# Designing an antibody Fv against a DUF2442 domain, one step at a time

The target is a DUF2442 domain-containing protein from the bacterial family Spirosomataceae. The binder is an antibody Fv, a heavy and a light variable domain, and its residues are counted sequentially along each chain rather than by an antibody numbering scheme. Nothing here was measured: the structures are computed, and the effect of every mutation is inferred from how a structure prediction model scores the interface.

Target and starting design: MTFPAITSVGGLGKYKLYITFADGVEGEVDLKHLADRGVFKIWEEQDIFDKVYIDPDTKSIAWNEQIDLCPDTFYLELRKMTFQEWQQQTNSYAYH

Heavy and light chains at the outset: VH: EVQLVESGGGLVQPGGSLRLSCAASGFTISSYKMHWVRQAPGKGLEWVASIYTGDGSTSYADSVKGRFTISADTSKNTAYLQMNSLRAEDTAVYYCARQNNYRFEYWGQGTLVTVSS VL: DIQMTQSPSSLSASVGDRVTITCRASQSVNPFLAWYQQKPGKAPKLLIYSADNLQSGVPSRFSGSRSGTDFTLTISSLQPEDFATYYCQQLRSYPYTFGQGTKVEIK

Predicted starting complex, target first:
């Protein structure tokens, strides 16, 4: 059981991203709650938030080799599901 | 500083050809999508074509498909618009623009193409 | 193709006025909407991107908003340098269509 792969990511300004997944799920995610925390302060300090990319090796959402985020949490956010709900739905289809 | 300079506009008869150039400086065109946008005299803006040299993808407005070809030469940091089979309705100022994410952030000054008998 | 309909086509206003220009998309383009300013003989200048984000170097009297398929550019207090034509553009899908423009003229 695997989450759909991320296919694109782009900066929208104001610590928001637009993300697209291989199954067609897409939308805006707001990351401002991270902007004043730890390593993410580099977004403002170096003005790199809009230079986000998909790491070709890990398929993570990245800003450099040290700062990345797993897209699966954002997939669940865009689906408005808990991990358990998604897992149950996926397992239900597998029995057909 | 980012700059885009268009050239190659001029007067041409219907059925003729022109090649426009967009010389870029201050950035590497292979890192961005590049676009041509035109504006007929007294009219609004019309998107014409785009290229991303990173994957070679191109897109065209229906009004120019089959007649116009967008291309780039990364060694010269220049984008091109080859315009064939020109019509009077192609008369416009042609701008090149650089896309960053979801916006056309930088524009050239434009070059005028006049198609007239 | 996604149609972008601007209103009004033109307006007359005085310095200090609040000006509102609207753009309606024929289908959802959220959040992929930009606003441009163009003065005679000049290239367009980006004002607003992603529907409501102010481009660097643009005065704060400019703002953007969105509601469904409707998008609004607002100039809170019109200045002499703001007399120009304004265009919206959707960047959701090719072709990246523009609205027909709104000319803002001195009253």
């Amino acid at each position: 059981m695997t989450f759909p792969a991320i296919t694109s990511v782009g900066g929208l300004g104001k610590y928001k991203l637009y993300i697209t997944f291989a199954d067609g799920v897409e939308g805006e995610v707001d990351l401002k709650h991270l902007a004043d925390r730890g390593v993410f302060k580099i977004w403002e300090e170096q003005d790199i938030f809009d230079k986000v990319y998909i790491d070709p090796d890990t398929k993570s959402i990245a800003w450099n080799e040290q700062i990345d985020l797993c897209p699966d949490t954002f997939y669940l956010e865009l689906r408005k599901m808990t991990f358990q709900e998604w897992q149950q739905q996926t397992n239900s289809y597998a029995y057909h | 500083e980012v700059q885009l300079v268009e050239s190659g506009g001029g007067l041409v008869q219907p059925g003729g050809s022109l090649r426009l150039s967009c010389a870029a400086s201050g950035f590497t065109i292979s890192s961005y999508k590049m676009h041509w946008v035109r504006q007929a005299p007294g009219k609004g803006l019309e998107w014409v074509a785009s290229i991303y040299t990173g994957d070679g993808s191109t897109s065209y407005a229906d009004s120019v498909k089959g007649r116009f070809t967008i291309s780039a030469d990364t060694s010269k940091n220049t984008a091109y618009l080859q315009m064939n089979s020109l019509r009077a309705e192609d008369t416009a100022v042609y701008y090149c623009a650089r896309q960053n994410n979801y916006r056309f952030e930088y524009w050239g000054q434009g070059t005028l193409v006049t198609v007239s008998s | 193709d996604i149609q972008m309909t601007q209103s009004p086509s033109s307006l007359s206003a005085s310095v200090g006025d609040r000006v509102t220009i609207t753009c309606r998309a024929s289908q959802s383009v959220n959040p992929f909407l930009a606003w441009y300013q163009q003065k005679p003989g000049k290239a367009p200048k980006l004002l607003i991107y992603s529907a409501d984000n102010l481009q660097s170097g643009v005065p704060s009297r400019f703002s953007g908003s969105r509601s469904g398929t409707d998008f609004t550019l607002t100039i809170s207090s019109l200045q002499p340098e703001d007399f120009a034509t304004y265009y919206c553009q959707q960047l959701r899908s090719y072709p990246y269509t523009f609205g027909q423009g709104t000319k803002v003229e001195i009253k």

## How the starting design sits

The antibody lies across a strand-rich face of the target, running from Val9 to Tyr18 and including Glu26 and Glu28, with Asp50 on a nearby loop. The middle of this face is greasy and glycine-rich (Gly10, Gly11, Leu12, Gly13). Its edges are charged, with Lys14 and Lys16 on one hand and Glu26, Glu28 and Asp50 on the other.

The heavy chain reaches it through CDR-H3. Tyr102 rests against Gly10 and Leu12, Asn101 hydrogen-bonds to the backbone of Asp50, and Arg103 forms a salt bridge with the Asp50 side chain.

The light chain covers the rest. Pro31 touches Leu12, Tyr18 and Glu28, while Phe32 lies against Tyr18. Tyr49 contacts Leu12 and Gly13. Ser50 and Asn53 both hydrogen-bond to the backbone of Leu12, and the backbone of Asp52 hydrogen-bonds to Lys14. Arg92 pairs with Glu26 and hydrogen-bonds to Tyr18. Arg66 pairs with Glu28, although it also sits near the like-charged Lys16.

Each step below is compared with the baseline, meaning the best design so far.

## The aromatic contacts of CDR-H3 and CDR-L1

Step 1 is heavy Y102F, in CDR-H3. Under Y102F, binding to the target is predicted to be worse. The mutation removes only a hydroxyl group. Phe102 still rests against Gly10 and Leu12 and even reaches Tyr18, so the listed contacts don't explain the loss. One possible reason is that the hydroxyl's polarity is useful here. The baseline stays as it was.

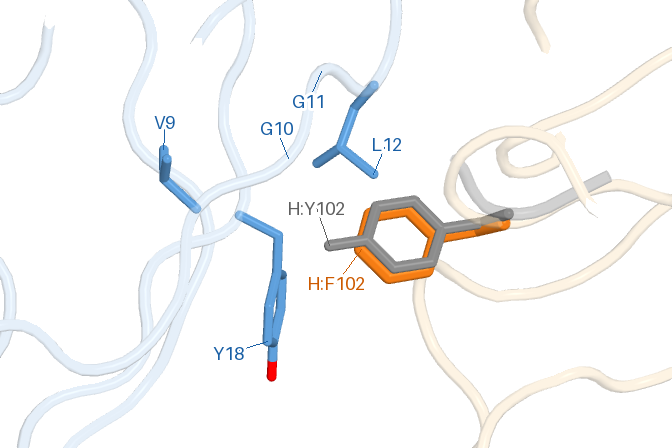
Heavy Y102F, with target residues Val9, Gly10, Gly11, Leu12 and Tyr18. Only one of the repeated predictions is pictured each time, with dashes for its possible hydrogen bonds; the text counts only contacts that most of the models share.

Step 2 pairs two CDR-L1 mutations, light P31I/F32W. The complex between the target and the P31I/F32W variant is predicted to bind far less tightly than the baseline. Pro31 had touched Leu12, Tyr18 and Glu28, and Phe32 had touched Tyr18. With Ile and Trp in their places, the model no longer settles on a trustworthy placement. Both new side chains are bulkier, which may crowd the site, but the pair can't be split into separate effects. Neither mutation is kept.

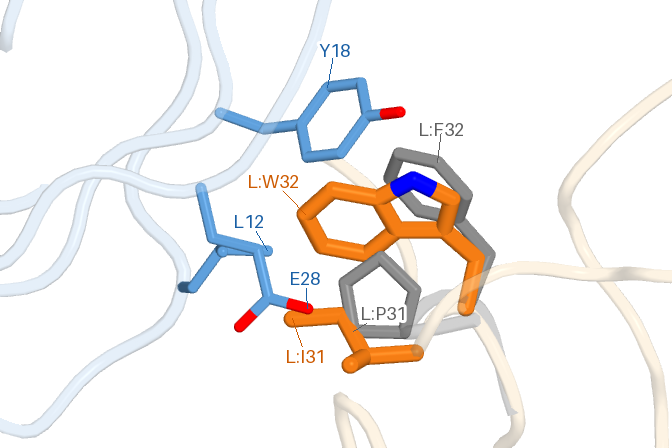
Light P31I/F32W laid onto the earlier design's pose, with target residues Leu12, Tyr18 and Glu28.

Step 3 returns to one of those positions with light F32P. Scored against the baseline, F32P is predicted to be far worse. Phe32 offers a flat aromatic face to the target's Tyr18. Proline has no such ring and also stiffens the loop, either of which could plausibly cost the complex its pose, and the model indeed finds no reliable one. Phe32 stays.

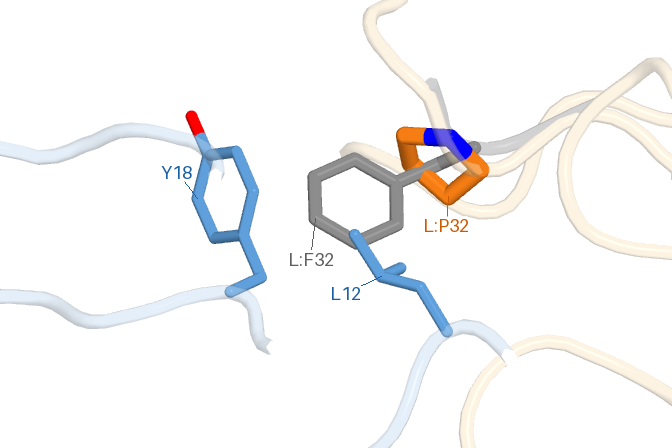
Light F32P laid onto the earlier design's pose, with target residues Leu12 and Tyr18.

Step 4 combines heavy E105D, in CDR-H3, with light N30S, in CDR-L1. Under E105D/N30S, binding to the target is predicted to be better. The contacts offer little explanation. Residue 105 has no lasting contact with the target before or after, and it keeps its negative charge. Residue 30 only grazes the target, at Tyr18 as Asn and at Glu28 as Ser. Since the two arrived together, neither can be given the credit. Both are carried forward into the new baseline.

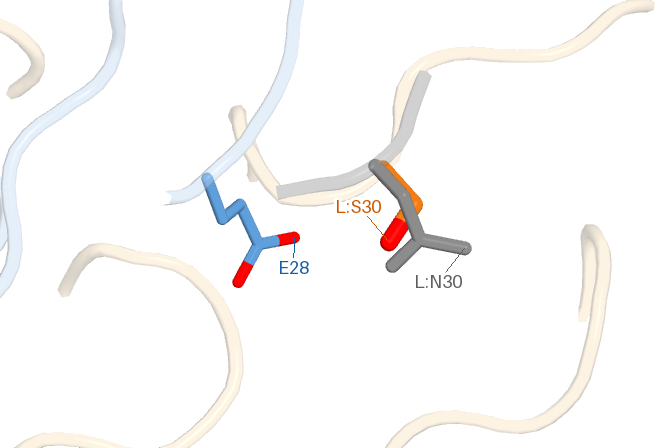
Light N30S, with target residue Glu28.

Step 5 is heavy N101S with light F32L. The complex between the target and the N101S/F32L variant is predicted to bind about as tightly as the baseline. In that baseline, Asn101 hydrogen-bonds to the backbone of both Gly11 and Asp50 and also touches Gly11. The shorter Ser101 keeps only the Gly11 hydrogen bond. Leu32 still lies against Tyr18, though light Arg92 loses its hydrogen bond to that same residue. The score hardly registers these losses, perhaps because Ser stays polar and Leu stays greasy. Without a gain, the baseline is unchanged.

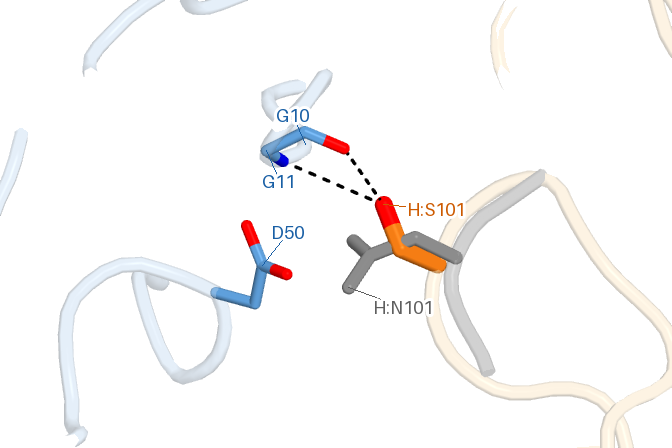
Heavy N101S, with target residues Gly10, Gly11 and Asp50.

Step 6 is heavy Y102I. Scored against the baseline, Y102I is predicted to be far worse. Tyr102 now spans Gly10, Leu12 and Tyr18. Isoleucine is greasy but has neither an aromatic ring nor a hydroxyl, and the model can't place the variant with any confidence. The likely reading is that hydrophobic character alone doesn't fill this role. Tyr102 remains.

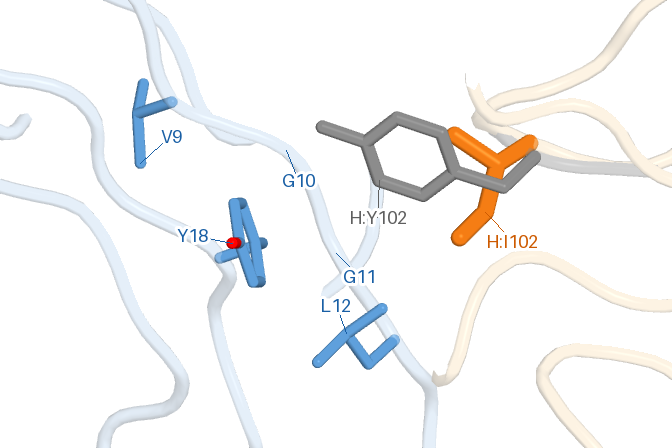
Heavy Y102I laid onto the earlier design's pose, with target residues Val9, Gly10, Gly11, Leu12 and Tyr18.

## CDR-L2 beside the lysines

Step 7 is light N53T. Under N53T, binding to the target is predicted to be better. Like Asn53, Thr53 hydrogen-bonds to the backbone of Leu12 through its side chain. Where Asn53 touched Lys14, Thr53 touches both Gly13 and Lys14, and its neighbor Asp52 gains a salt bridge with Lys16. Threonine combines a hydroxyl with a methyl group, which probably suits a spot that offers both a polar backbone and a surface to lean on. This mutation came alone, so the predicted gain is its own. It joins E105D and N30S in the baseline.

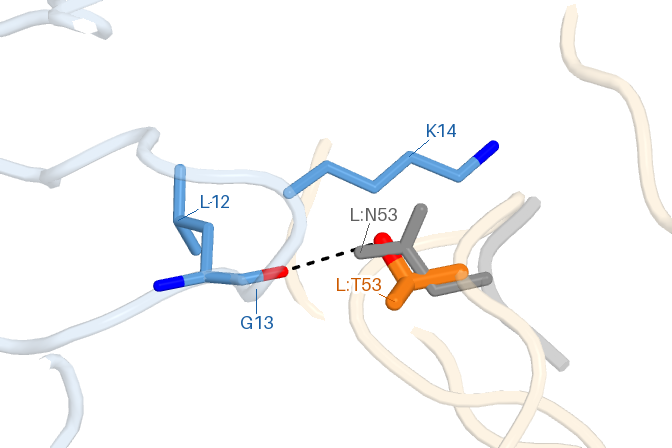
Light N53T, with target residues Leu12, Gly13 and Lys14.

## The aromatic pair again

Step 8 is heavy Y102F with light F32Y, which in effect moves a hydroxyl from one aromatic residue to the other. The complex between the target and the Y102F/F32Y variant is predicted to bind far less tightly than the baseline. Before the change, Tyr102 covers Gly10, Gly11, Leu12 and Tyr18, and Phe32 lies against Tyr18. Afterwards no dependable pose remains. Y102F was already unfavorable alone in an earlier background, but how much F32Y adds is unknown. The baseline holds.

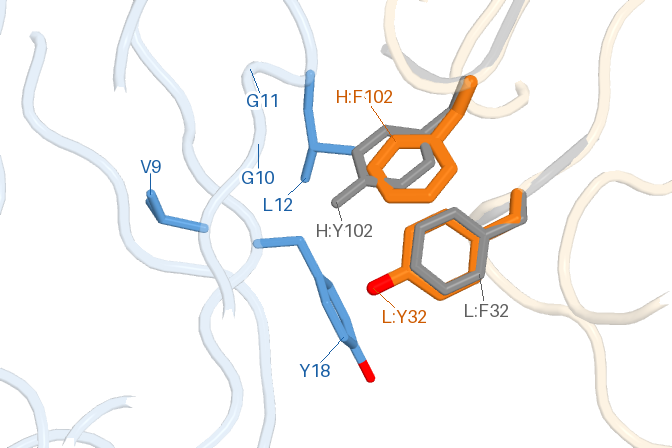
Heavy Y102F and light F32Y laid onto the earlier design's pose, with target residues Val9, Gly10, Gly11, Leu12 and Tyr18.

Step 9 is light F32L, this time alone. Scored against the baseline, F32L is predicted to be about equivalent. Leu32 keeps the contact with Tyr18. Around it, heavy Tyr102 leaves Gly11, Asp52 loses its salt bridge with Lys16, and Arg92 loses its hydrogen bond to Tyr18. A greasy side chain of moderate size seems to be enough at position 32, and the lost contacts appear to count for little in the score. Phe32 is retained.

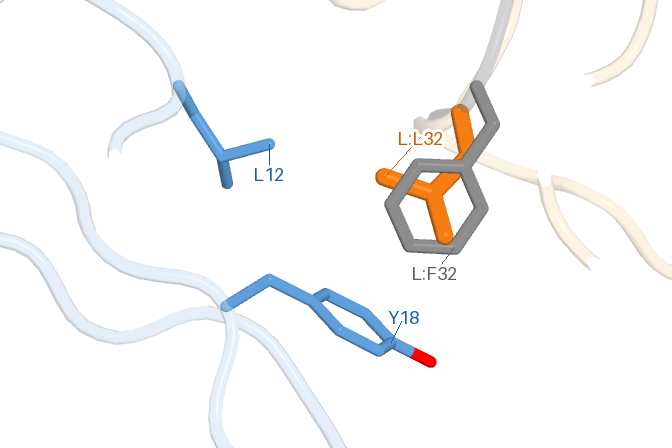
Light F32L, with target residues Leu12 and Tyr18.

## Ser50 and its neighbors in CDR-L2

Step 10 is light S50V. Under S50V, binding to the target is predicted to be far worse. Val50 still touches Leu12, but it can't make the side-chain hydrogen bond that Ser50 gives to the Leu12 backbone. On the heavy chain, Asn101 loses its hydrogen bond and its contact with Gly11, and Tyr102 also leaves Gly11. The missing hydroxyl is the simplest explanation. Ser50 stays.

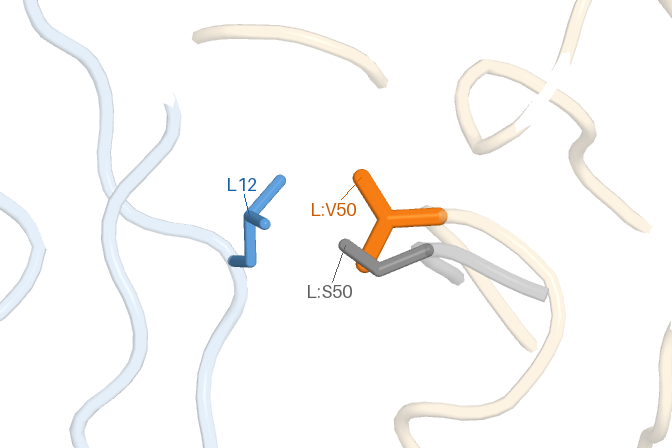
Light S50V, with target residue Leu12.

Step 11 is light S50M. The complex between the target and the S50M variant is predicted to bind far less tightly than the baseline. Methionine also lacks the hydroxyl and is much larger than serine, so both polarity and size may count against it. This time the model offers no placement to rely on. Ser50 is kept again.

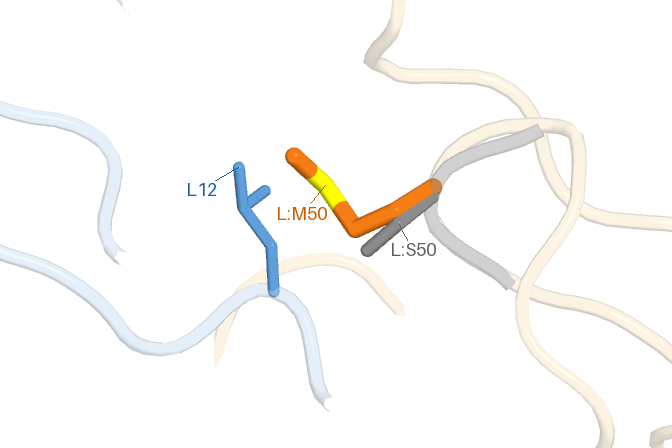
Light S50M laid onto the earlier design's pose, with target residue Leu12.

Step 12 is light D52Y/T53H. Scored against the baseline, D52Y/T53H is predicted to be far worse. The baseline has Asp52 joined to Lys14 through its backbone and to Lys16 through its charge, with Thr53 beside it on Leu12, Gly13 and Lys14. The variant has no well-defined pose. Replacing Asp52 removes a negative charge facing two lysines, a plausible cost, but the two changes can't be separated. Both original residues remain.

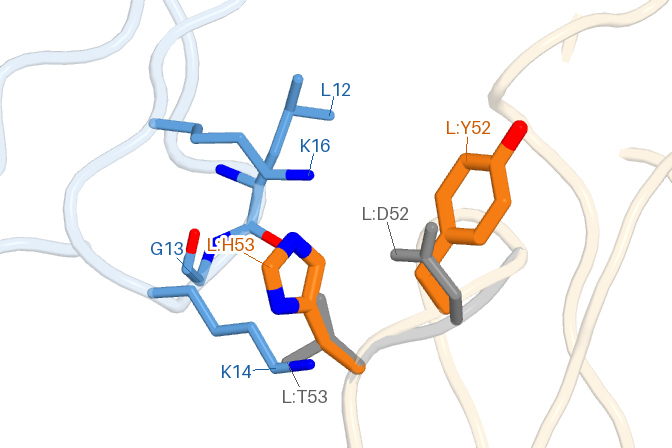
Light D52Y/T53H laid onto the earlier design's pose, with target residues Leu12, Gly13, Lys14 and Lys16.

## The heavy-chain loops

Step 13 is heavy T28S, in CDR-H1. Under T28S, binding to the target is predicted to be essentially unaffected. Neither Thr28 nor Ser28 makes a lasting contact with the target, and the two are chemically similar, so a flat result is unsurprising. The baseline stays put.

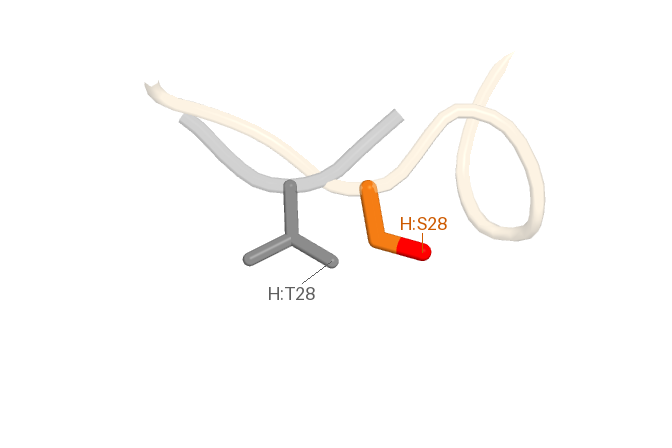
Heavy T28S; no target residue is close enough to be drawn.

Step 14 is heavy N101P. The complex between the target and the N101P variant is predicted to bind far less tightly than the baseline. Asn101's hydrogen bonds to the backbone of Gly11 and Asp50 vanish, and Pro101 has no lasting contact of its own. Light Tyr49 gains a hydrogen bond to Asp50 but leaves Leu12, while heavy Tyr102 leaves Gly11 and light Thr53 leaves Lys14. Proline's side chain can't hydrogen-bond, which probably explains part of the loss. Asn101 remains.

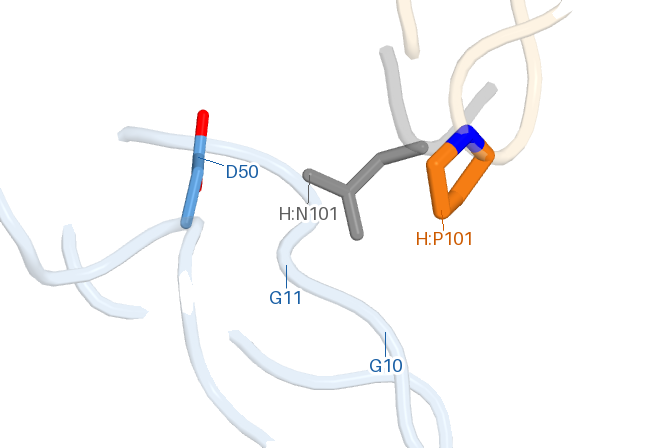
Heavy N101P, with target residues Gly10, Gly11 and Asp50.

Step 15 is heavy Y102L. Scored against the baseline, Y102L is predicted to be far worse. Tyr102's contacts with Gly10, Gly11, Leu12 and Tyr18 give way to a variant the model can't position reliably. Like isoleucine, leucine is greasy without being aromatic, and that again seems insufficient. Tyr102 stays.

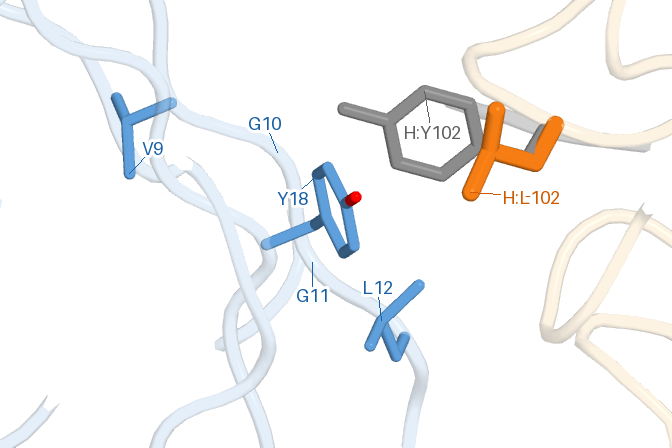
Heavy Y102L, with target residues Val9, Gly10, Gly11, Leu12 and Tyr18.

Step 16 is heavy T53P, in CDR-H2, with light F32L. Under T53P/F32L, binding to the target is predicted to be about the same. Heavy residue 53 has no lasting contact with the target in either form, and Leu32 again lies against Tyr18. Heavy Tyr102 leaves Gly11, light Asp52 loses Lys16, and light Thr53 leaves Gly13, all without much effect on the score. Neither mutation is adopted.

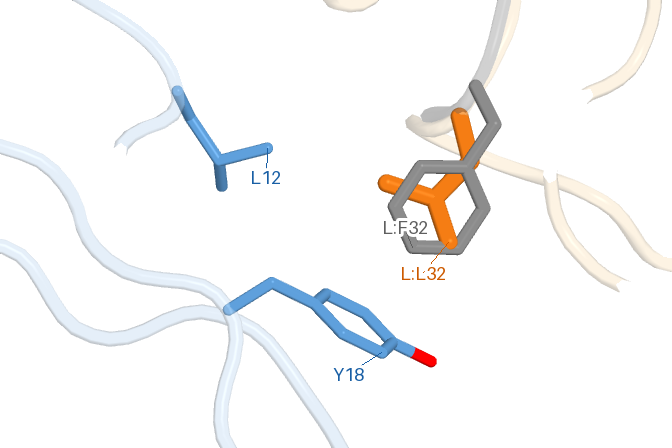
Light F32L, with target residues Leu12 and Tyr18.

Step 17 is heavy Y102I with light R92Y, in CDR-L3. The complex between the target and the Y102I/R92Y variant is predicted to bind far less tightly than the baseline. Arg92 had paired with Glu26 and hydrogen-bonded to Tyr18, and tyrosine can't replace its positive charge. Y102I was already far worse alone, however, so this step says little about Arg92. No credible pose emerges, and the baseline stands.

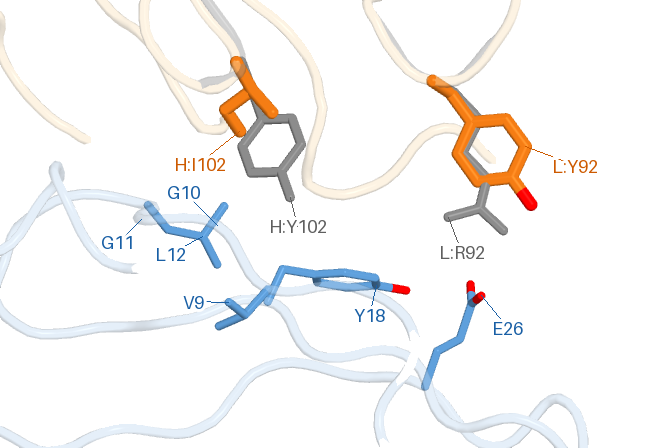
Heavy Y102I and light R92Y laid onto the earlier design's pose, with target residues Val9, Gly10, Gly11, Leu12, Tyr18 and Glu26.

## The final design

The best design is the baseline from step 7: the starting antibody with heavy E105D, light N30S and light N53T. It is predicted to bind far better than the starting design, though the model is only moderately confident in the interface.

Final heavy and light chains: VH: EVQLVESGGGLVQPGGSLRLSCAASGFTISSYKMHWVRQAPGKGLEWVASIYTGDGSTSYADSVKGRFTISADTSKNTAYLQMNSLRAEDTAVYYCARQNNYRFDYWGQGTLVTVSS VL: DIQMTQSPSSLSASVGDRVTITCRASQSVSPFLAWYQQKPGKAPKLLIYSADTLQSGVPSRFSGSRSGTDFTLTISSLQPEDFATYYCQQLRSYPYTFGQGTKVEIK

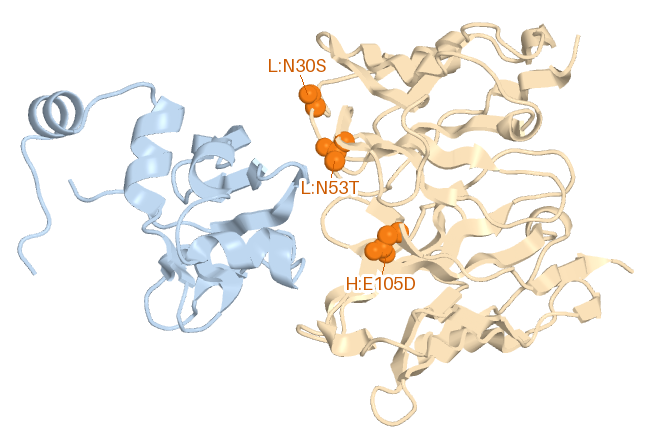
The whole final complex, target pale blue and binder pale orange, with the side chains that differ from the start as orange spheres.

## What this target wants from a binder

The predictions favor tyrosine at heavy 102, over the Gly10, Gly11, Leu12 and Tyr18 surface. Phenylalanine is worse there, and isoleucine and leucine are far worse, so both the ring and the hydroxyl appear to matter.

At light 50 they favor a small side chain that can hydrogen-bond to the Leu12 backbone. Serine does this, while valine and methionine are both far worse. Light 53 has a similar need, and threonine improves on asparagine.

Heavy 101 seems to want a polar side chain facing the backbone of Gly11 and Asp50. Asparagine serves, serine looks tolerable, though it was tried only alongside F32L, and proline is best avoided. Light 32 is more forgiving: phenylalanine and leucine score alike against Tyr18, while proline is far worse. Tryptophan and tyrosine failed there only in combinations, so they remain open questions.

Charge should complement the edges of the site: acidic near Lys14 and Lys16, basic near Glu26, Glu28 and Asp50. That advice rests mostly on the modelled contacts. Light Asp52 and Arg92 were changed only alongside other residues, and heavy Arg103 and light Arg66 not at all. The Asp52 salt bridge with Lys16 also disappears in variants that score about the same, so it looks helpful at most. Finally, heavy E105D and light N30S are worth keeping as a pair, though which of them helps, and why, is unresolved.